The starting design is an antibody Fv sitting against a bacterial nuclease. Its heavy chain lays aromatic side chains across the target's helices and strands, while CDR-H3 and the light chain meet the neighbouring loops.

Target: MAMTPEGKVKKKIVEQLKALGCYYFFPATGGYGKSGVPDIVGCYNGKFFGIECKAGKNTPTALQEKNLREISEAYGIACVVNEDNMNDIKQILGG

Starting design: VH: QVQLVQSGAEVKKPGASVKVSCKASGYTFTFYQIHWVRQAPGQGLEYMGWIYAQYGATNYAQKFQGRVTMTRDTSISTVYMEVRRLRSDDTAVYYCATLWGPNNVWGQGTLVTVSS VL: DIVMTQSPSSLSASVGDRVTITCRASQNIDDDLHWYQHEPGKAPKLLIYAADSLAGGVTSRFSGSGSGTDFTLTISTLQPEDFATYYCLQTYNRPYTFGGGTKVDIK

Computed backbone of the complex, before any changes:
Amino acid sequence: MAMTPEGKVKKKIVEQLKALGCYYFFPATGGYGKSGVPDIVGCYNGKFFGIECKAGKNTPTALQEKNLREISEAYGIACVVNEDNMNDIKQILGG
Amino acid sequence: QVQLVQSGAEVKKPGASVKVSCKASGYTFTFYQIHWVRQAPGQGLEYMGWIYAQYGATNYAQKFQGRVTMTRDTSISTVYMEVRRLRSDDTAVYYCATLWGPNNVWGQGTLVTVSS
Amino acid sequence: DIVMTQSPSSLSASVGDRVTITCRASQNIDDDLHWYQHEPGKAPKLLIYAADSLAGGVTSRFSGSGSGTDFTLTISTLQPEDFATYYCLQTYNRPYTFGGGTKVDIK
């Protein structure tokens, strides 16, 4: 089955997360969790991070932006990643 | 709507420094990088580096490492790009840009002229 | 650094012509190649991202193709507003690098 454009972005991100040795996972949706959580969350060097993956002209929904803002306000790393910056994960998380 | 507004043109002497500002609006400033690109007269576009606004992580092209510093002030959604030890070949229009897919937005450009 | 070689460096064409511009990378860059249009006195404008995807608000007269090392931007039917300089940008590896540009002039 052909990979979606967003799936290609996720693949490039995951390759970098593996190379860094990050703890990370893909939050499952269910009836009991927060809605609009980032596509990828994890921890690197003691910092929580959330990565919202987008492709093409798609941007975060209001709920997704709210979750990213809450992560940032809690001193975690919150970023939006698409085809233009999907190769920058090490530098984004290493800061 | 995403918008980047840069500070005005500057005239500098060799050896001086210049600091160009770029104010962002219309999006959540801290989630994205701001990139810097310049164009010298008669030349092509040259990539300089990026700053990640949330906590100021940076990446500079090797040519600019050691002479360029990018910083930000999240309270006013503004990034700054400083070039030190200016030379005449640093004369260029300097652009900031968001570089994120279909929302790729560029500032209007800032002419920096370095002359004796 | 990854060297991006654009050709031709300039060309002259008439309204209605089909224009083809190429970009060659010094190493594999997958499809992490983007095309920009730049008119003097204005900011650059993204046309094509990820080799072949049309940017938002860009007319379908522009198209891109290629992967690996060889990439092409095509303008199917040149219009008066298309006379500009065109640049490719690779974002595969640091530092990101532009091609040298292709100036499209009216004949």

All structures and binding outcomes here are computer predictions, not measurements. Numbering is sequential along each chain. Antibody residues are labelled heavy or light, and unlabelled residues belong to the target. Each variant is made from, and compared with, the best design so far, called the template.

## Heavy Y32M

Heavy Tyr32, in CDR-H1, rests against Val80. Can methionine do the same job?

Result: The variant is a poorer predicted binder, so tyrosine stays. No reliable pose emerges, but a flexible chain may support this contact less well than a ring.

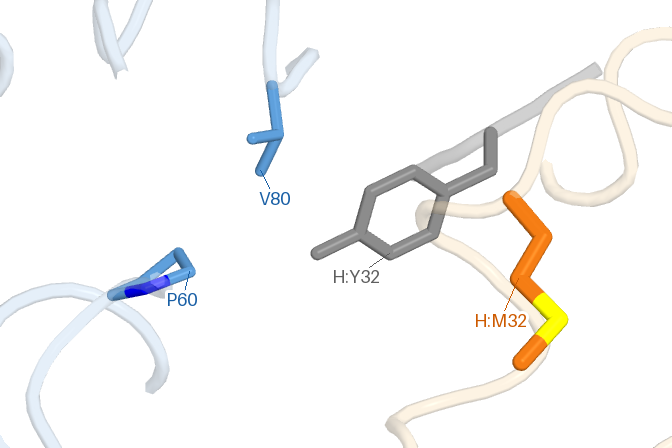
Heavy Y32M, with the old side chain gray, the new one orange, and target Pro60 and Val80 blue. Only one of the repeated predictions is pictured each time, with dashes for its possible hydrogen bonds; some don't hold up in repeat predictions, and the text doesn't count them.

## Light Y49R

Light Tyr49, a framework residue, lies against Gly56 and Glu83. What does arginine do here?

Result: It comes out ahead in the prediction and enters the template. Arginine keeps both contacts, hydrogen-bonds to the Gly56 backbone and forms a salt bridge with Asp84. Positive charge probably suits this acidic loop, although heavy Gly101 loses its bond to Asp84.

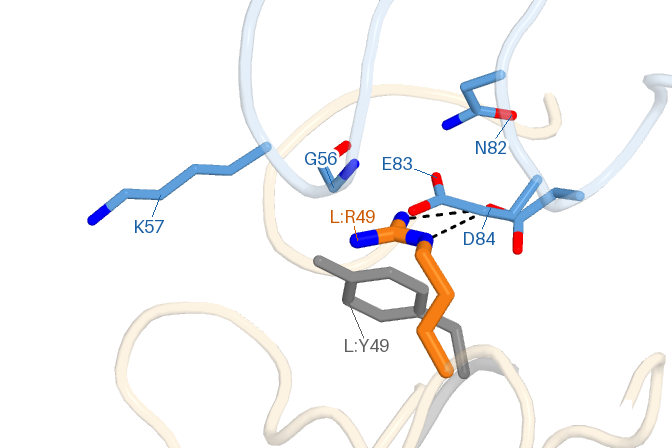
Light Y49R beside target Gly56, Glu83 and Asp84.

## Heavy Q33E/H35E/Q54T

Heavy Gln33 hydrogen-bonds to Asn85 and Asp88, heavy His35 grazes Asp88, and heavy Gln54 bonds to the Gly76 and Ala78 backbones. How do two glutamates and a threonine fare?

Result: They are expected to hurt badly and are dropped. The pose is uncertain. Repulsion from Asp88 is plausible, though no single change can be blamed.

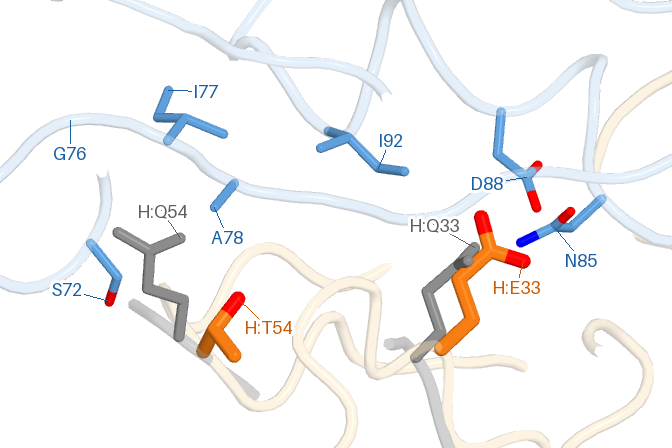
Heavy Q33E/Q54T, overlaid on the template's pose, near target Gly76, Ala78, Asn85 and Asp88.

## Heavy L99R

Heavy Leu99, in CDR-H3, touches Asp84. What if it becomes arginine?

Result: This is a better predicted binder and the new template. Arginine lies against both Asp84 and Asn85, and its charge likely complements the acidic loop even without a salt bridge in this pose.

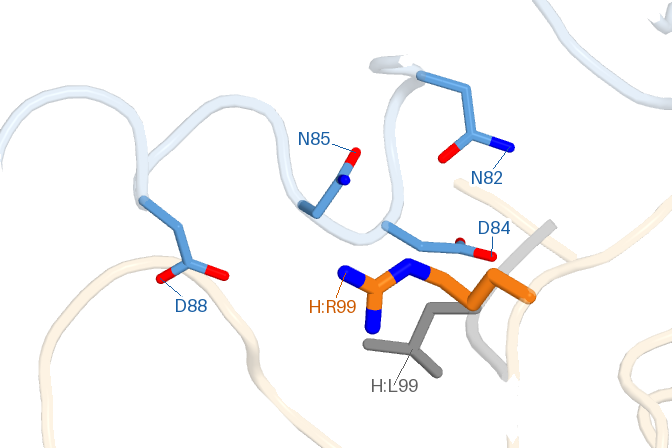
Heavy L99R beside target Asp84 and Asn85.

## Heavy Y55L

Heavy Tyr55, in CDR-H2, leans on Ile77. How does leucine compare?

Result: The prediction is about level, and the template keeps tyrosine. Leucine also reaches Ile77, suggesting that either hydrophobic shape will serve.

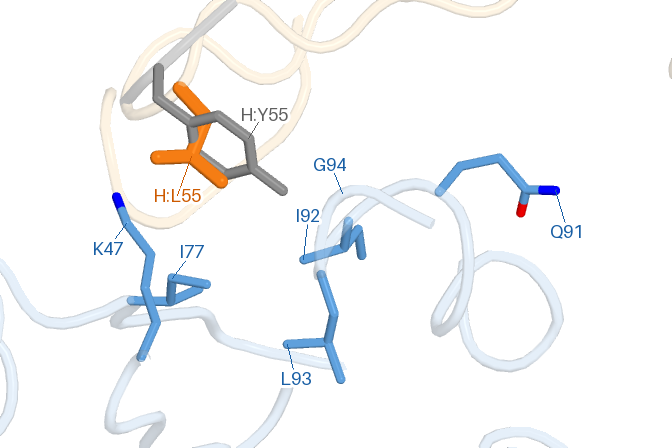
Heavy Y55L near target Ile77 and Ile92.

## Heavy R99K/light D30V

Heavy Arg99 contacts Asp84 and Asn85, while light Asp30 forms a salt bridge with Lys12. What happens with lysine and valine, respectively?

Result: The pair falls behind in the prediction and is discarded. Lysine touches only Asp84, and valine finds no stable partner. Either lost contact could be responsible.

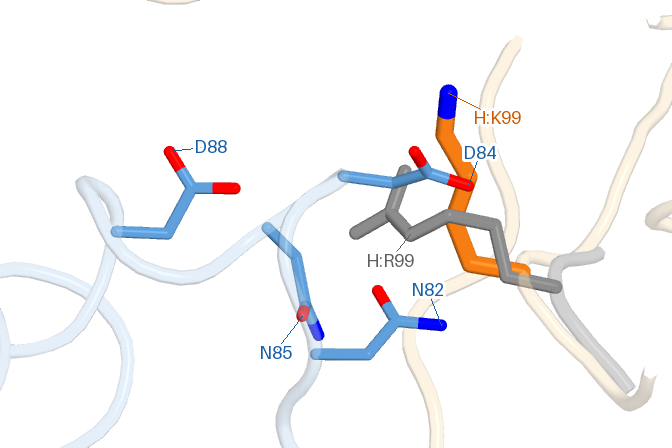
Heavy R99K near target Asp84 and Asn85.

## Light Y96N

Light Tyr96, in CDR-L3, presses against Asp88 and hydrogen-bonds to it. How does the shorter asparagine do?

Result: The change is expected to help and is carried forward. Asparagine has no lasting contact with the target, so the contacts do not explain the gain.

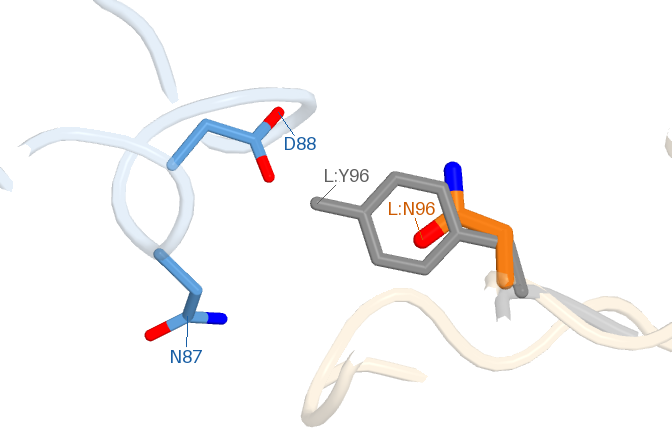
Light Y96N near target Asn87 and Asp88.

## Heavy F31I/G101R

Heavy Phe31 nestles against Leu68, Arg69 and Ala78, its backbone bonded to that of Val80. Heavy Gly101 skims the loop from Gly56 to Thr59. What do isoleucine and arginine bring?

Result: The variant is a far poorer predicted binder, and the template stands. Isoleucine keeps the backbone bond but loses Arg69, the new arginine only brushes the target, and heavy Arg99 loses hydrogen bonds it now makes to Gly56 and Asn82. Both sites may contribute.

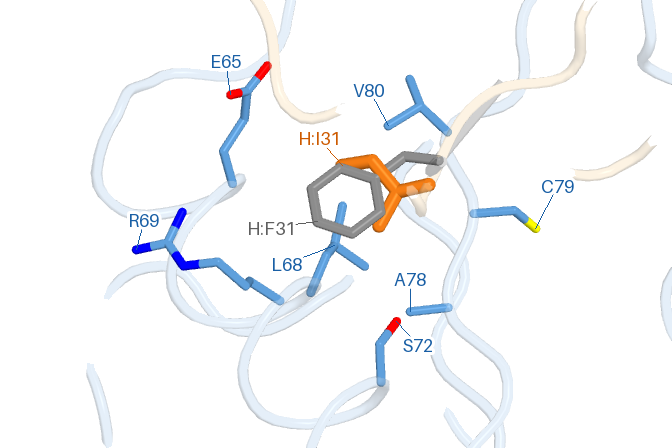
Heavy F31I among target Leu68, Arg69, Ala78 and Val80.

## Heavy F31Y/R99L

Heavy Phe31 occupies that same patch, and heavy Arg99 now forms salt bridges with Glu83 and Asp84. What if the first becomes tyrosine and the second returns to leucine?

Result: This comes out far behind in the prediction and is set aside. Tyrosine adds bonds to the Glu65 and Arg69 backbones, but leucine scarcely reaches Asp84. The lost charge pairing probably matters, though tyrosine may carry its own cost.

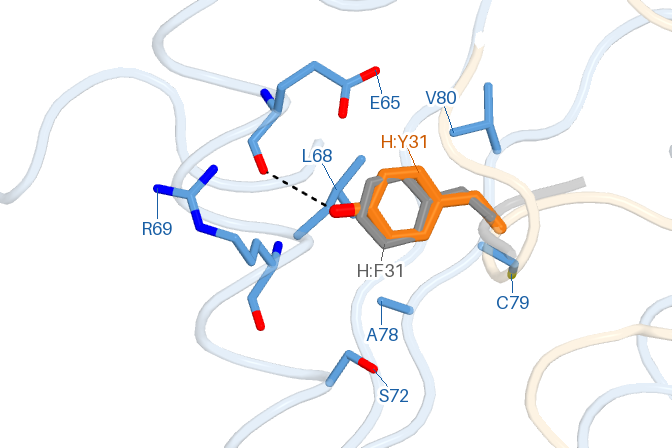
Heavy F31Y beside target Glu65, Leu68 and Arg69.

## Heavy F31L

Can leucine alone replace heavy Phe31 against Leu68, Arg69 and Ala78?

Result: The swap is expected to hurt, so phenylalanine remains. Like isoleucine, leucine holds the Val80 backbone bond but loses Arg69. The larger ring seems to cover this patch better.

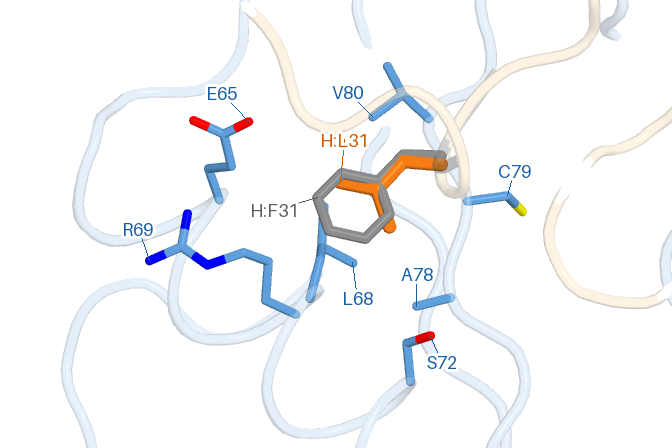
Heavy F31L among target Leu68, Arg69, Ala78 and Val80.

## Heavy T30I/W100Y and light Y92H

Heavy Thr30 grazes Ala78, heavy Trp100 rests on Thr59, and light Tyr92 brushes Lys12 and Asn87. How do isoleucine, tyrosine and histidine compare?

Result: Together they make a better predicted binder, which becomes the template. Their contacts change little, apart from heavy Ile30 now grazing Ser72. Nearby, heavy Tyr52 gains a bond to the Cys79 backbone and heavy Gln54 settles against Ser72, so the benefit may be indirect.

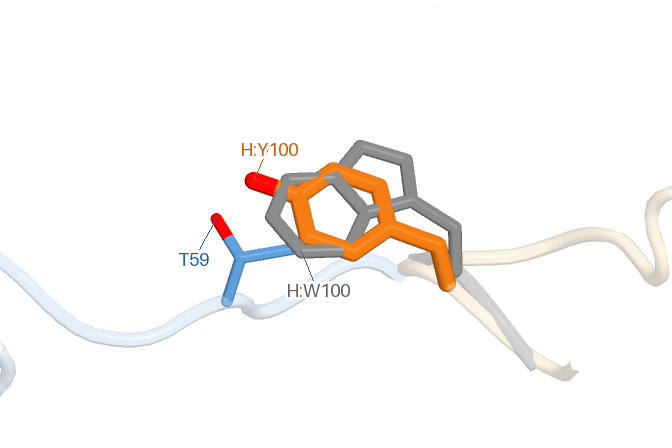
Heavy W100Y beside target Thr59.

## Light R49Y

Light Arg49 touches Glu83 and forms a salt bridge with Asp84. What does restoring tyrosine do in this template?

Result: It comes out behind in the prediction, so arginine is retained. Tyrosine meets Gly56 and Glu83, but the salt bridge goes, as does a bond from heavy Trp50 to Asp88. This again suggests a preference for positive charge.

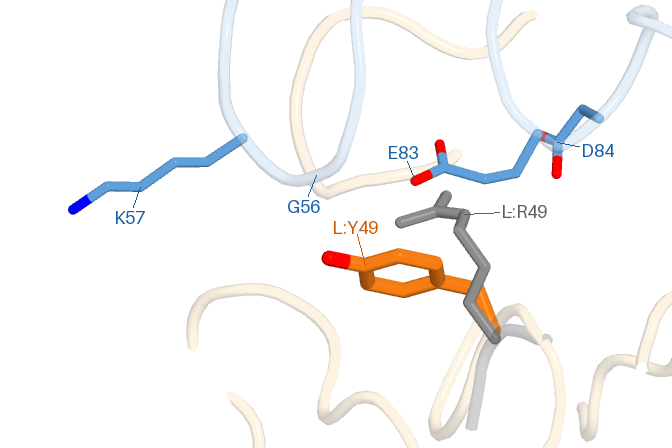
Light R49Y near target Gly56, Glu83 and Asp84.

## Heavy T28A/Y52F

Heavy Thr28 hydrogen-bonds to Glu65. Heavy Tyr52 bonds to the Ala78 and Cys79 backbones while resting on Cys79 and Ile92. What if both lose their hydroxyl groups?

Result: The pair is expected to help and joins the template. Alanine touches Glu65, and phenylalanine keeps the ring contacts. Heavy Tyr55 gains a bond to the Ile92 backbone, while heavy Gln54 loses several contacts. Perhaps the hydroxyls' bonds did not repay the cost of leaving water, but neither change is tested alone.

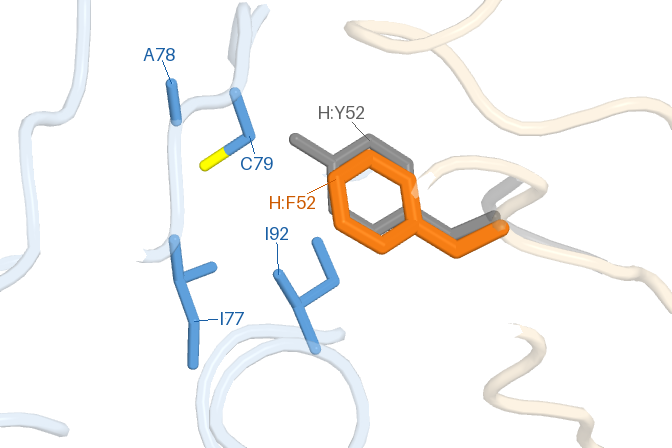
Heavy Y52F beside target Ala78, Cys79 and Ile92.

## Heavy P102D

Heavy Pro102 sits against Lys57. Does aspartate make a difference?

Result: Predicted binding is essentially unchanged, and proline stays. Aspartate touches Gly56 and Lys57 without forming a salt bridge, which may be why its charge adds nothing.

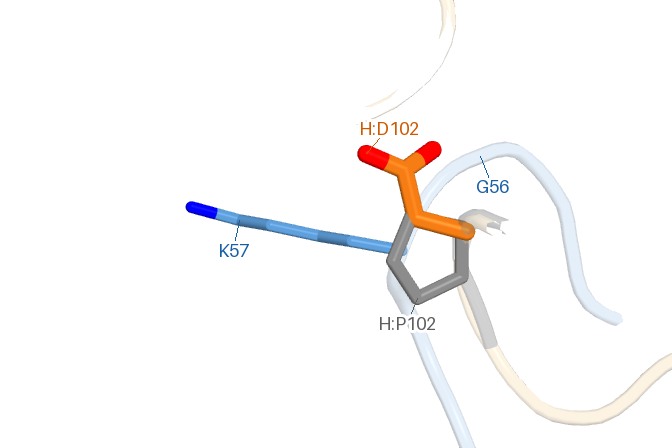
Heavy P102D beside target Gly56 and Lys57.

## Heavy W50N/Q54F and light R94V

Heavy Trp50 spans Asp88, Gln91 and Ile92, heavy Gln54 bonds to the Ala78 backbone, and light Arg94 skims Asn87, Asp88 and Gln91. How do asparagine, phenylalanine and valine fare?

Result: The variant is a much poorer predicted binder and goes no further. Asparagine trades broad packing for a bond to Gln91, phenylalanine reaches Gly76 and Ile77 but loses Ala78, and valine stays peripheral. Losing the tryptophan surface is one plausible cause.

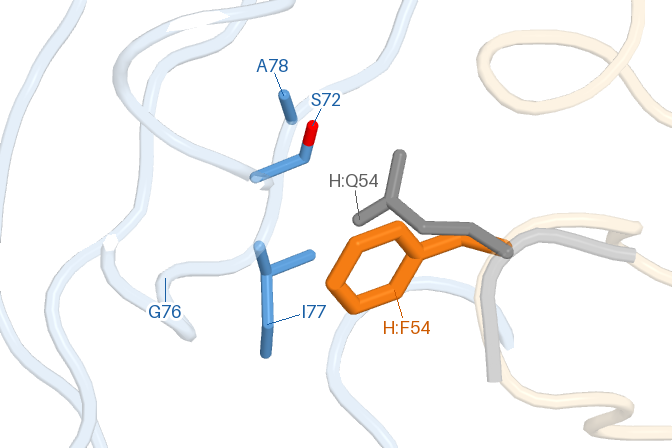
Heavy Q54F near target Ser72, Gly76, Ile77 and Ala78.

## Heavy F52D/G101E and light D30Y

Heavy Phe52 covers Cys79 and Ile92, heavy Gly101 borders the Gly56 loop, and light Asp30 pairs with Lys12. What follows from two acids and a tyrosine?

Result: These changes are expected to hurt greatly, and none is kept. No dependable pose is found. Charge on a hydrophobic patch, crowding at the loop and a missing salt bridge could all contribute.

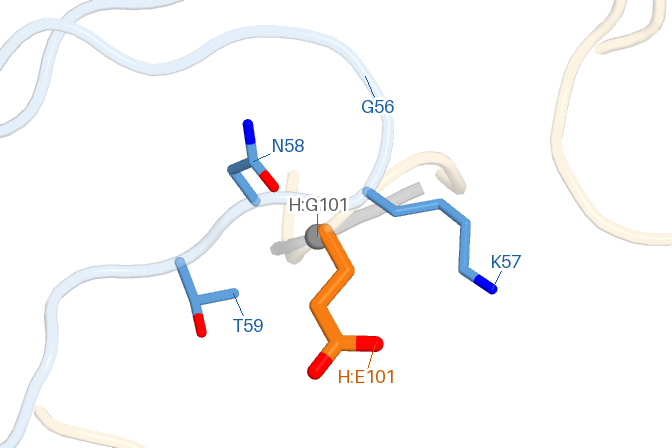
Heavy G101E near target Gly56, Lys57, Asn58 and Thr59.

## Heavy R99L

Heavy Arg99 pairs with Glu83 and Asp84, touches Asn82 and bonds to the Gly56 backbone. What does leucine do on its own?

Result: It trails in the prediction, so the template keeps arginine. Only contact with Asp84 survives, supporting the idea that this site rewards charge and hydrogen bonding.

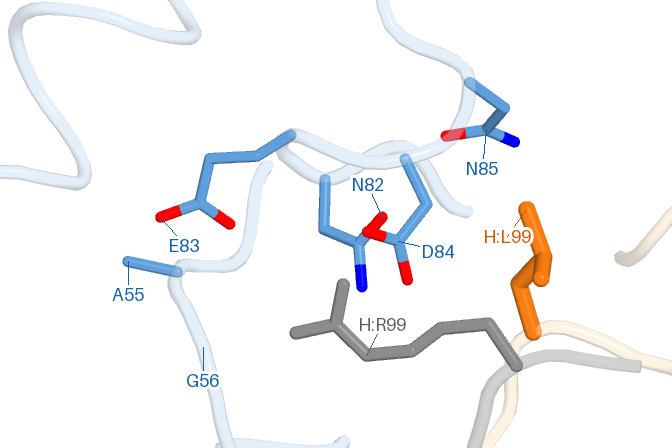
Heavy R99L among target Gly56, Asn82, Glu83 and Asp84.

## What this target wants

The best design carries heavy T28A/T30I/Y52F/L99R/W100Y and light Y49R/Y92H/Y96N. It is a far better predicted binder than the start, with a confidently modelled interface.

Final design: VH: QVQLVQSGAEVKKPGASVKVSCKASGYAFIFYQIHWVRQAPGQGLEYMGWIFAQYGATNYAQKFQGRVTMTRDTSISTVYMEVRRLRSDDTAVYYCATRYGPNNVWGQGTLVTVSS VL: DIVMTQSPSSLSASVGDRVTITCRASQNIDDDLHWYQHEPGKAPKLLIRAADSLAGGVTSRFSGSGSGTDFTLTISTLQPEDFATYYCLQTHNRPNTFGGGTKVDIK

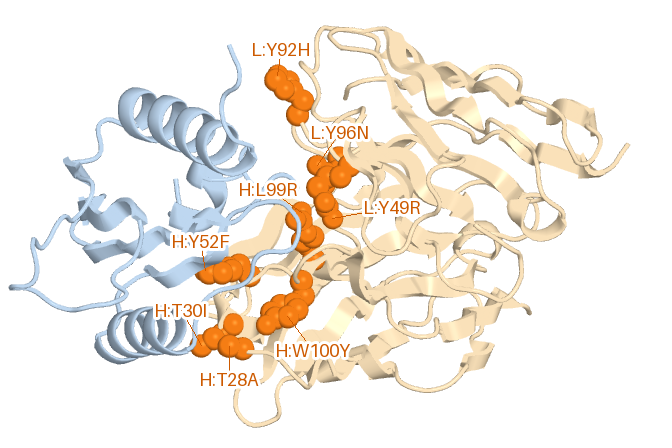
The final complex, with the target pale blue, the antibody pale orange and side chains that differ from the start as orange spheres.

The predictions most clearly favor arginine at heavy 99 and light 49, facing Glu83 and Asp84. Each comes out ahead when introduced alone, and undoing either sets the design back.

They also favor aromatic rings along the hydrophobic surface: heavy Phe31 against Leu68, Arg69 and Ala78, and heavy Tyr32 against Val80. Heavy Trp50 and heavy Phe52 around Ile92 appear important too, as does light Asp30 opposite Lys12, though that evidence comes from combined changes. Heavy 55 tolerates leucine, heavy 102 tolerates aspartate, and light 96 does better with asparagine than tyrosine.

The predictions argue against replacing the rings at heavy 31 and 32 with aliphatic chains and, less certainly, against acids near Asp88 or large charged residues at heavy 101. Hydrogen bonds alone are a poor guide, since some of the better predicted binders give them up.